A leucine on a strand near the start of the target's chain makes a good landmark for this site. Close by are an aspartate and a glutamate, and further along come a helix, a proline-bearing loop and another strand. The protein is YigI, a bacterial medium/long-chain acyl-CoA thioesterase, and against it we have a minibinder of 73 residues.

Here is the target: MRLLDAGEGWCETEIEIGQQHEQQDGFIHAGVQATMADHSAGTAAATLIRPGQYVLTVEFKINLLRPAKGKQLRCRAEVLRPGKTLTVVESSLLTEKLVSKATVTIAVLDK

And here is the starting binder: SLSPAEEFRQLLEDFERDGGGQDPEAVAVQMWRLIRRVRESPDADEETLRELYRAFARLIMENGVSFDKSRLQ

The predicted pose of the binder on its target:
């Protein structure tokens, strides 16, 4: 997974899809999508925290909207609600179309 | 003297050249401070801030800064 772009409270990431990401019928594993969604959400949240803080996913929901197939999987993660203790992030995953969307609740903690 | 954005770029260059000798978390802290200085500047430029956030987010993601699962273990 690599970072394509980022700003305050958001990032865009990409995975080049190989056979290891695909289930036996050539569709991208739901676990790959979920992991990408969570990592991208954490990165987006990180752009908003201070030194001495860290983030921890405390709730995660993903909706698999379309069969996911393609050579590249892209994710846009965007903080919907920054908070002192809880931050809500939305991750949208696309091949040529939106294939899944996750809502990730992230706790912002002091070390 | 260097501007905060120039300091940021030098910090990134030094980190990349050092081949892992510097602590990524310490570098991320300095990047965070420099981004804030750029944002607080009267000459704040959105394209420059975008460049700096991109580099900062990349360092965080690639080095597991602040979000590494190992912090839960």
């Amino acid at each position: 997974m690599r970072l394509l772009d980022a700003g305050e409270g958001w990032c865009e990431t990409e995975i080049e899809i190989g056979q290891q990401h695909e289930q036996q019928d050539g569709f991208i594993h739901a676990g790959v999508q979920a992991t990408m969604a969570d990592h991208s959400a954490g990165t987006a949240a990180a752009t908003l925290i201070r030194p001495g803080q860290y983030v921890l996913t405390v709730e995660f929901k993903i909706n698999l909207l379309r069969p996911a197939k393609g050579k590249q999987l892209r994710c846009r993660a965007e903080v919907l609600r920054p908070g002192k203790t809880l931050t809500v992030v939305e991750s949208s995953l696309l091949t040529e179309k939106l294939v899944s969307k996750a809502t990730v609740t992230i706790a912002v903690l002091d070390k | 003297s260097l501007s905060p954005a120039e300091e940021f770029r030098q910090l990134l260059e030094d980190f990349e050249r050092d081949g892992g000798g510097q602590d990524p978390e310490a570098v991320a802290v300095q990047m965070w401070r420099l981004i804030r200085r750029v944002r607080e500047s009267p000459d704040a430029d959105e394209e420059t801030l975008r460049e700096l956030y991109r580099a900062f987010a990349r360092l965080i993601m690639e080095n597991g800064v602040s979000f590494d699962k190992s912090r839960l273990q």

Every structure and outcome here is computed, with no laboratory measurement behind it. Each variant is built on the best design so far, which we call the template, and is compared with it. Mutations are always in the binder.

We begin with p.Arg39Glu + p.Arg50Glu + p.Ala57Ser, which makes the predicted interaction far weaker than the template's. In the template, binder Arg39 on helix 2 forms a salt bridge with target Glu8. On helix 3, binder Arg50 pairs with target Asp5 and rests on target Trp10, while binder Ala57 sits against our landmark, target Leu3. The variant cannot be placed reliably. Acids facing acids plausibly repel, though we cannot separate that from the serine's effect.

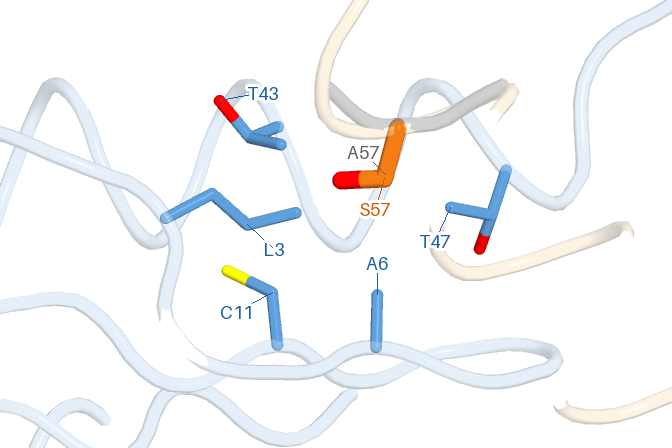
Here p.Ala57Ser is laid onto the template's pose near target Leu3, Ala6 and Thr43, with the old side chain gray, the new one orange and target residues blue. Here and below, any dashes link polar atoms that lie close in one sampled model; a bond that most other predictions lack is treated as absent in the text.

The effect of p.Phe56Tyr + p.Ala57Gly + p.Ser66Asp on predicted binding is negative. Binder Tyr56 only grazes the target, as the phenylalanine does, Gly57 gives up the close fit against target Leu3, and Asp66 loses the serine's light contacts. Binder Trp32 and Met61 gain some packing, but Ile60 loosens from target Ala46. Glycine may cost helix 3 both stability and a useful methyl group.

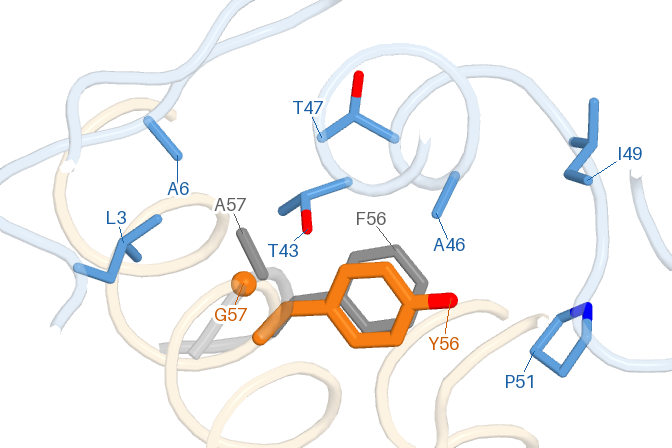
We see p.Ala57Gly + p.Phe56Tyr with target Leu3, Thr43, Ala46 and Thr47.

Now p.Trp32Tyr is under evaluation, and the result is a far looser predicted binder than the template. Binder Trp32, on helix 2, lies against target Arg50 and Pro51 and hydrogen-bonds to the backbone of target Ile49. With tyrosine, no dependable pose emerges. This particular template seems to need the larger ring or its hydrogen bond.

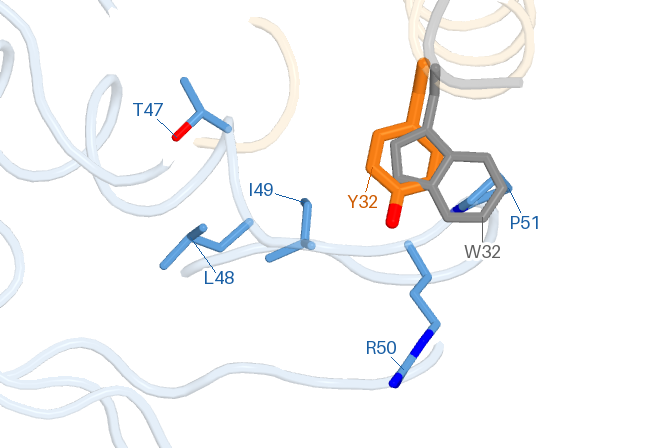
This is p.Trp32Tyr beside target Ile49, Arg50 and Pro51.

Following p.Arg50Trp + p.Ala57Ile, the target is expected to be bound far worse than by the template. The complex is too uncertain for us to read new contacts. Tryptophan cannot replace the salt bridge to target Asp5, and a branched isoleucine may crowd the space that alanine occupies beside target Leu3. Either could be responsible.

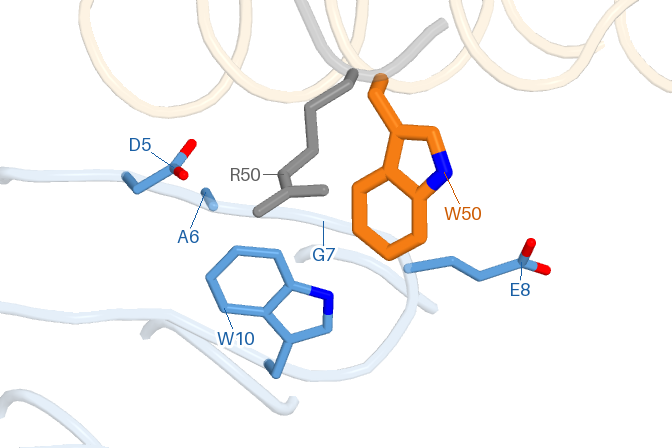
The view shows p.Arg50Trp with target Asp5, Glu8 and Trp10.

The variant p.Arg58Asn + p.Ile60Val is classed as reducing predicted affinity. Binder Arg58 lies along target Leu3 and hydrogen-bonds to its backbone, whereas asparagine hardly reaches it. Likewise, binder Ile60 fits against target Ala46, which valine only brushes. Both mutations shorten side chains on helix 3, so lost reach is a reasonable explanation.

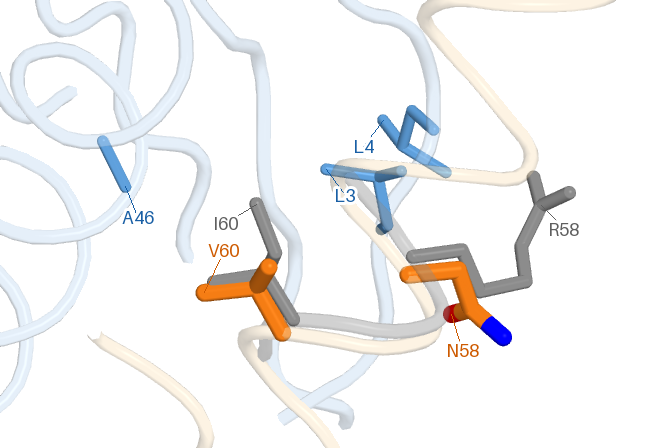
Here are p.Arg58Asn + p.Ile60Val with target Leu3, Leu4 and Ala46.

Relative to the template, p.Trp32Tyr + p.Arg58Lys makes the modelled interaction far weaker. There is no trustworthy pose to show what becomes of the contacts with target Leu3 and the target's proline loop. Since the tyrosine alone already does this much damage here, we learn little about the lysine.

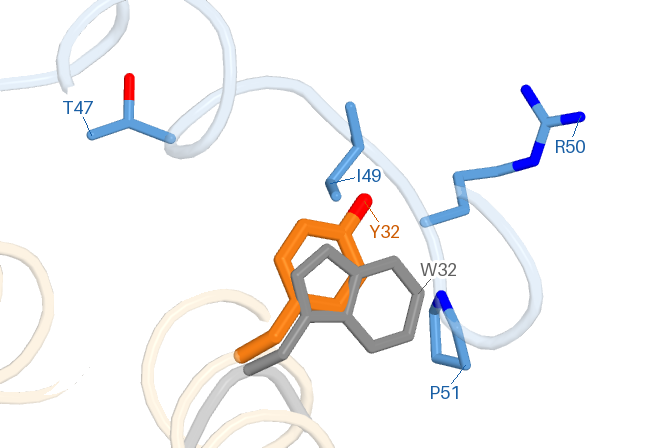
We look at p.Trp32Tyr near target Thr47, Ile49, Arg50 and Pro51.

For p.Arg39Tyr + p.Arg54His + p.Ala57Ser, the computed effect on binding is strongly negative. Binder Arg39 and Arg54 pair with target Glu8 and Asp5 respectively, and neither replacement offers a dependable positive charge. Serine also brings a hydroxyl to a nonpolar contact with target Leu3. These are only possible causes, because the variant's placement is uncertain. Our template is still the starting design.

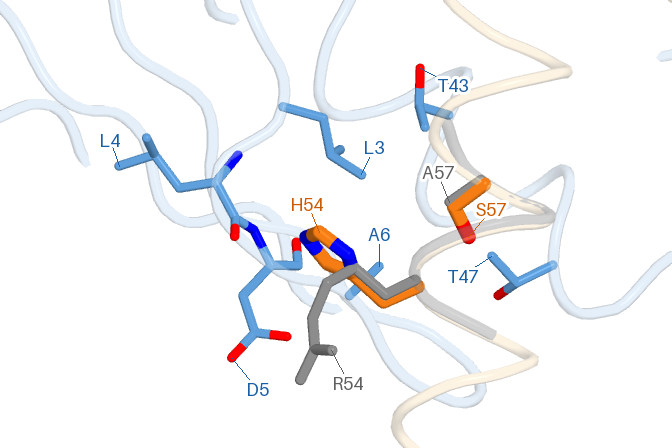
Laid onto the template's pose, p.Ala57Ser + p.Arg54His appear with target Leu3, Asp5 and Thr43.

Next we evaluate p.Met61Phe + p.Ser66Gly + p.Leu72Tyr, and the result is a tighter predicted binder than the template. On helix 3, binder Phe61 keeps methionine's contacts with target Met1, Arg2 and Leu3 and extends to target Thr13, His39 and Thr43. The ring appears to fill the space between the target's strands and helix. In the binder's loop, Gly66 makes a backbone hydrogen bond with target Val55, which the serine only skims. Position 72 has no lasting contact before or after.

Elsewhere, binder Tyr53 gains a hydrogen bond to the backbone of target Thr47, while binder Trp32 loses its hydrogen bond and Ala57 its packing. The ring and the loop bond are plausible contributors, but neither is isolated. All three mutations enter the template.

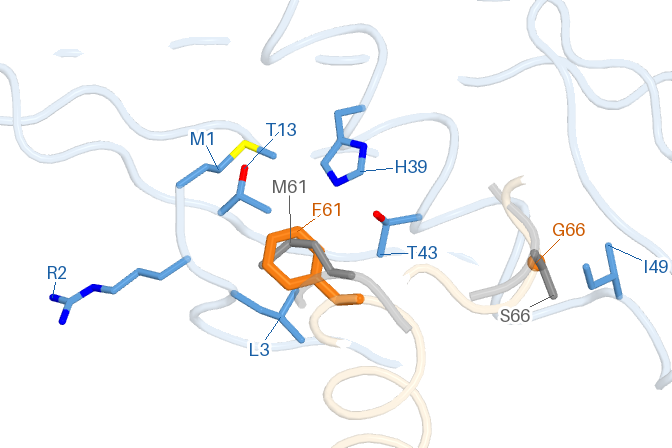
This view shows p.Met61Phe + p.Ser66Gly with target Met1, Leu3, Thr13, His39 and Thr43.

After p.Arg54Leu + p.Phe56Asn + p.Asp68Phe, the target is predicted to be bound worse than by the new template. Binder Leu54 still touches target Asp5 but cannot pair with its charge, and Asn56 loses a faint contact with target Thr47. In the loop, binder Phe68 trades aspartate's contact with target Tyr54 for packing against target Leu56 and a backbone bond to target Val55. Binder Tyr53 and Arg58 both lose hydrogen bonds to the target's backbone. Apparently the gains do not cover the losses along helix 3.

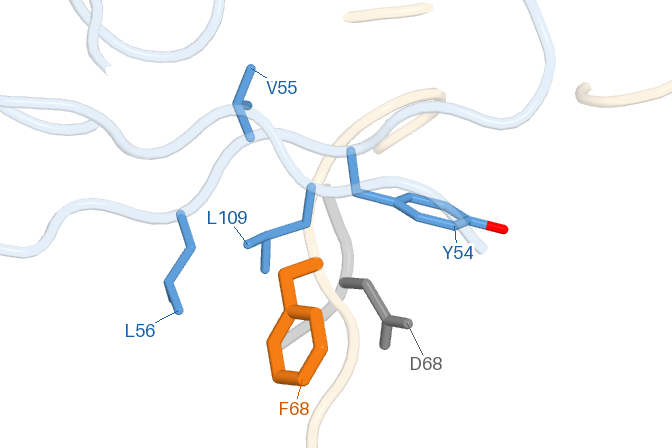
Here is p.Asp68Phe with target Tyr54, Val55 and Leu56.

For p.Arg39Asn, the predicted classification is affinity-neutral. The salt bridge to target Glu8 disappears, and asparagine finds no regular partner. Meanwhile binder Phe56 settles against target Thr47 and binder Asp68 bonds to the backbone of target Val55, though binder Tyr53 loses its hydrogen bond. The bridge may be worth little, or these shifts may compensate. The template keeps its arginine.

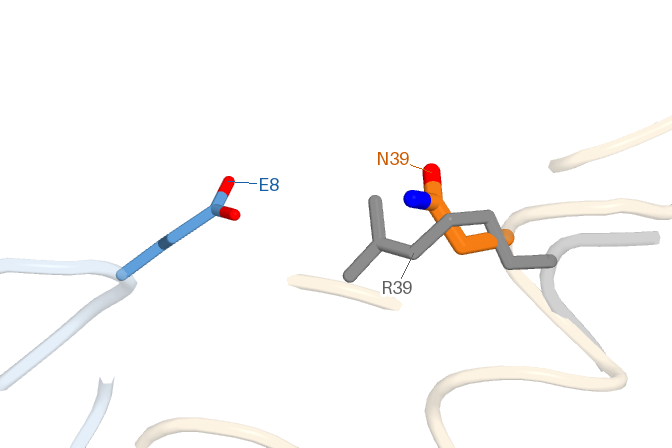
We see p.Arg39Asn with target Glu8.

Compared with the template, p.Val29Ala makes the predicted interaction stronger. This helix 2 position rests on target Pro51 both before and after, and the only other change is the loss of binder Tyr53's bond to target Thr47. The contacts therefore do not explain the gain. Alanine favors helices more than valine does, and its smaller size may sit more easily against the rigid proline. We carry it forward.

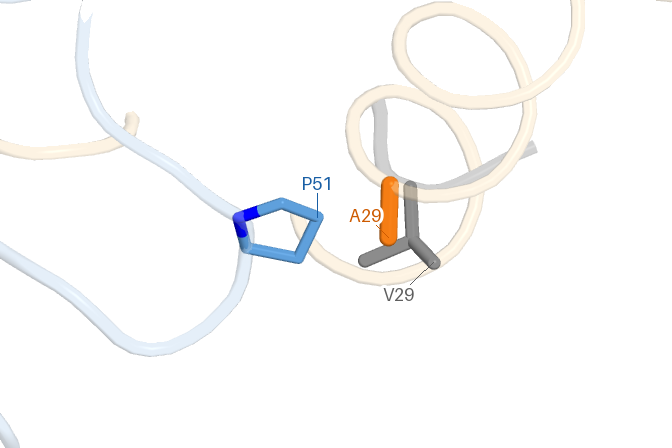
This is p.Val29Ala beside target Pro51.

The modelled effect of p.Tyr53Leu + p.Phe56Asn on binding is negative. Binder Tyr53 covers target Gly7 and Glu8, while leucine reaches only the glutamate. Binder Asn56 again loses the light touch on target Thr47. A flat ring may suit the backbone exposed at a glycine, although asparagine, a poor helix former, could also account for the decline.

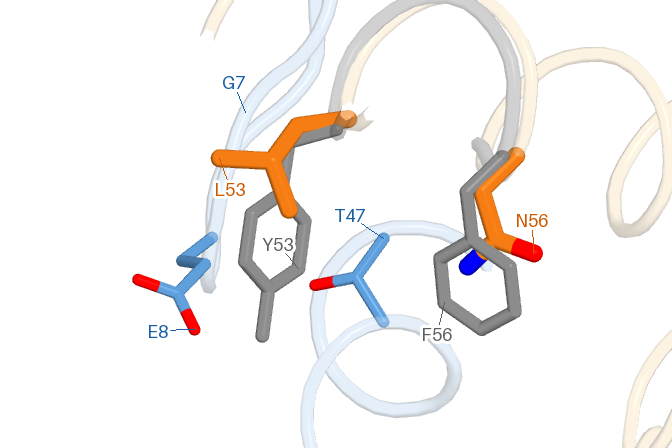
Here are p.Tyr53Leu + p.Phe56Asn with target Gly7, Glu8 and Thr47.

When we evaluate p.Ile60Val + p.Gly66Ser, we get a far looser predicted binder than the template. Binder Ile60 presses against target Ala46 and Thr47, and valine retains only a glancing contact with the alanine. Binder Ser66 keeps the backbone bond to target Val55, so that bond does not require glycine. The contacts point toward the shortened side chain at position 60, but a cost from serine in the loop remains possible.

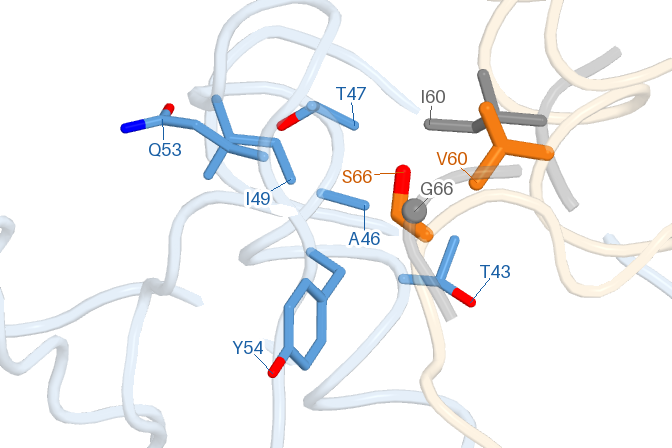
The view shows p.Gly66Ser + p.Ile60Val with target Ala46, Thr47, Ile49 and Tyr54.

Following p.Arg58Ser + p.Phe61Ile + p.Lys69Phe, the target is expected to be held far less well than by the template. Binder Ser58 loses arginine's backbone bond and most of its contact with target Leu3. Binder Ile61 keeps target Leu3 and Thr43 but gives up the rest of the ring's partners, and binder Ile60 loosens from target Thr47. Loop position 69 stays marginal either way. The likely problem is thinner packing around our landmark leucine.

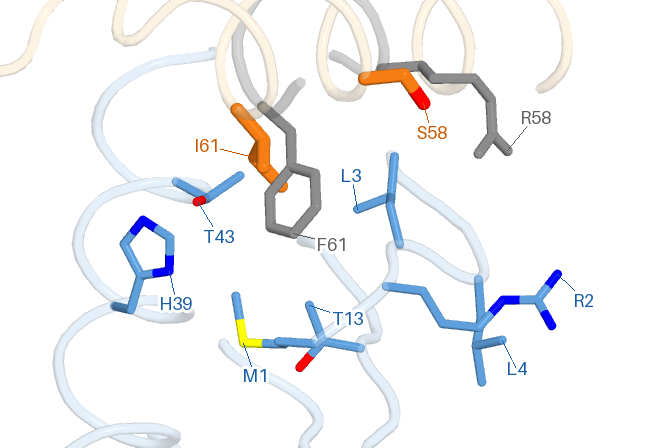
We look at p.Phe61Ile + p.Arg58Ser with target Met1, Leu3, Thr13, His39 and Thr43.

The variant p.Ala28Gly + p.Trp32Tyr is classed as enhancing predicted affinity. Binder Tyr32 keeps the packing against target Arg50 and Pro51, without the bond to target Ile49 that tryptophan makes in this template. Position 28 has no persistent target contact as either residue. Binder Ile60 gains target Thr43, while binder Arg58 loses its backbone bond.

Remember that this same tyrosine is very damaging in the starting design. Perhaps Gly28 lets helix 2 adjust, or perhaps the mutations already adopted make tryptophan dispensable. The contacts do not settle it. Both mutations join the template.

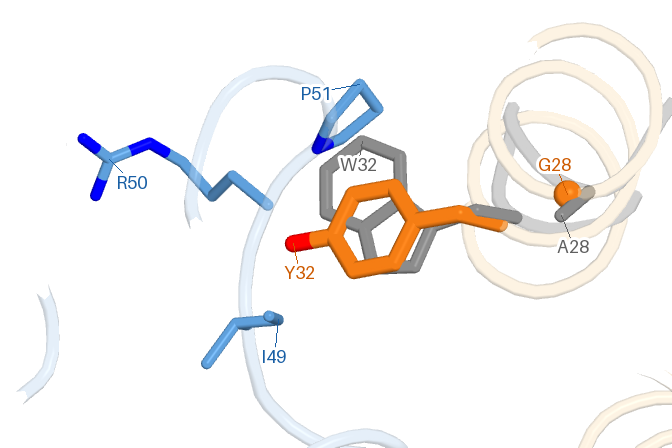
Here are p.Trp32Tyr + p.Ala28Gly with target Ile49, Arg50 and Pro51.

Relative to this template, p.Asp18Ser + p.Gly19Glu makes the computed interaction neither stronger nor weaker. Both positions lie in the loop between the binder's first two helices, and neither engages the target before or after, which fits the outcome. We leave the template as it is.

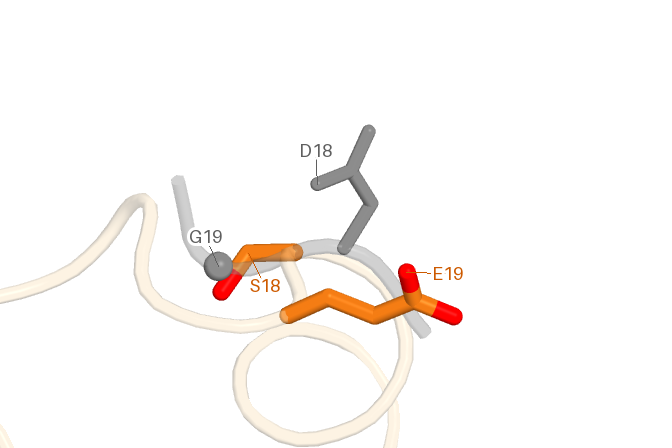
This is p.Asp18Ser + p.Gly19Glu, with no target residue near enough to draw.

The effect of p.Arg54Lys on predicted binding is negative. Binder Arg54 forms a salt bridge with target Asp5, whereas lysine merely brushes target Leu4, Asp5 and Ala6. The charge is unchanged, so arginine's longer reach and broader hydrogen-bonding group may be what secures the pair in this setting.

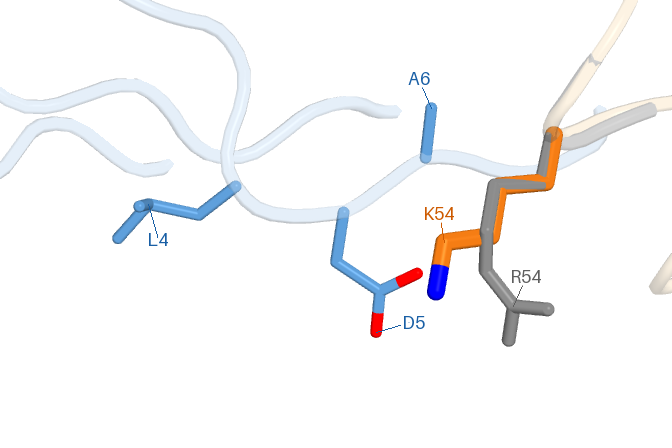
We see p.Arg54Lys with target Leu4, Asp5 and Ala6.

Now we evaluate p.Val27Thr + p.Thr48Val + p.Arg58Lys, and the result is a looser predicted binder than the template. Binder positions 27 and 48 make no sustained target contact in either form. At position 58, lysine only skims target Leu3, where arginine lies snugly. That suggests arginine serves as a packing surface, although the other mutations could act through the binder's own helices.

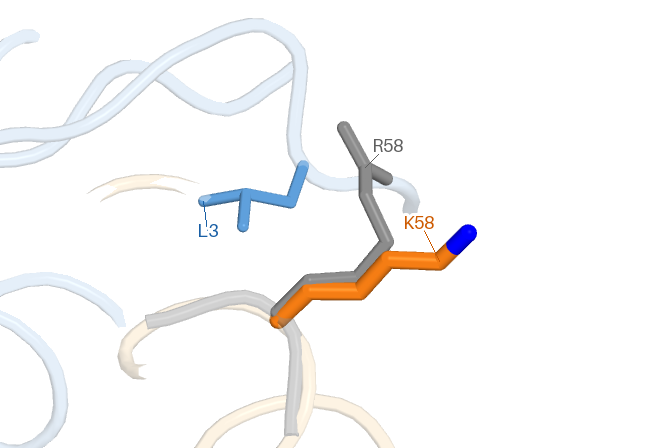
Here is p.Arg58Lys beside target Leu3.

With p.Glu13Arg + p.Arg54Lys, the target is predicted to be bound about as well as by the template. Binder position 13, on helix 1, stays out of the interface, yet this time Lys54 keeps the salt bridge to target Asp5. How the added arginine might help is unclear. Across the two Lys54 variants, the outcome tracks whether the bridge survives. Neither mutation is adopted.

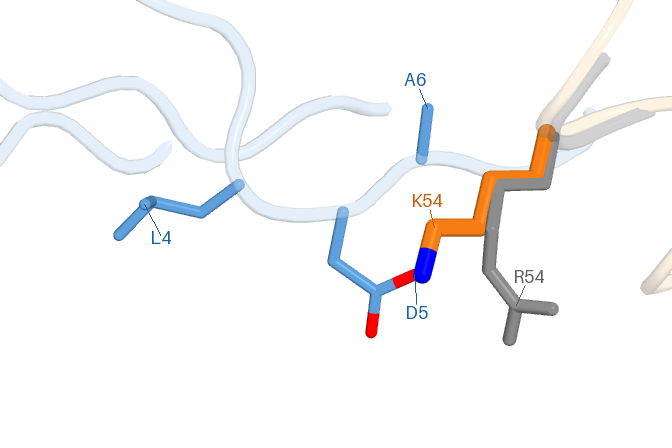
The close-up shows p.Arg54Lys near target Leu4, Asp5 and Ala6.

The best design overall thus carries p.Ala28Gly + p.Val29Ala + p.Trp32Tyr + p.Met61Phe + p.Ser66Gly + p.Leu72Tyr. It is predicted to bind far better than the start, and its interface is modelled with confidence.

Here is its sequence: SLSPAEEFRQLLEDFERDGGGQDPEAVGAQMYRLIRRVRESPDADEETLRELYRAFARLIFENGVGFDKSRYQ

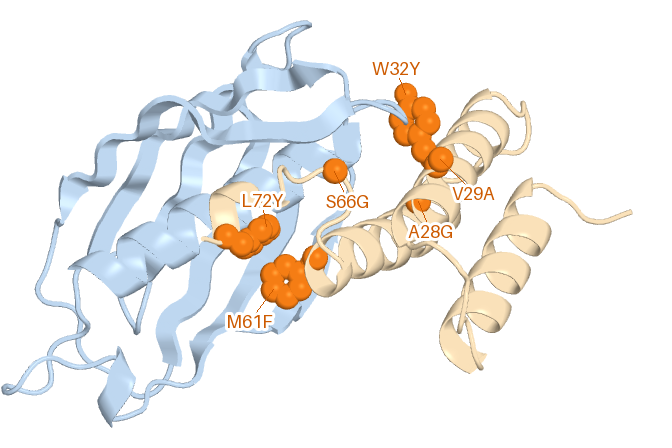
The whole final complex shows the target in pale blue and the binder in pale orange, with side chains that differ from the start as orange spheres.

So what does this target want from a binder? The predictions favor a well-filled nonpolar center on helix 3, with binder Phe61 spanning target Leu3, Thr13, His39 and Thr43, and binder Ile60 against target Thr43, Ala46 and Thr47. Around that center they favor binder Arg58 along target Leu3, aromatic Tyr53 over target Gly7 and Glu8, and Phe56 by target Thr47, though these preferences come from combined mutations. Among the salt bridges, the best supported is to target Asp5, made more reliably by arginine than lysine at binder position 54. The bridge from binder Arg39 to target Glu8 appears dispensable, and the final design's bridge from binder Glu25 to target Lys111 is untested.

At target Pro51, the predictions favor a small alanine at binder position 29 and an aromatic ring at 32, with the choice of ring depending on the rest of the binder. In the binder's loop, the favored design bonds the backbone of Gly66 to target Val55 and packs Phe67 alongside. The predictions argue against shortening side chains at binder positions 58, 60 and 61, and against facing the target's acids with more acids. Every variant replacing binder Ala57 also fares worse, though never with that mutation alone. And they counsel caution in carrying a mutation's verdict from one template to another.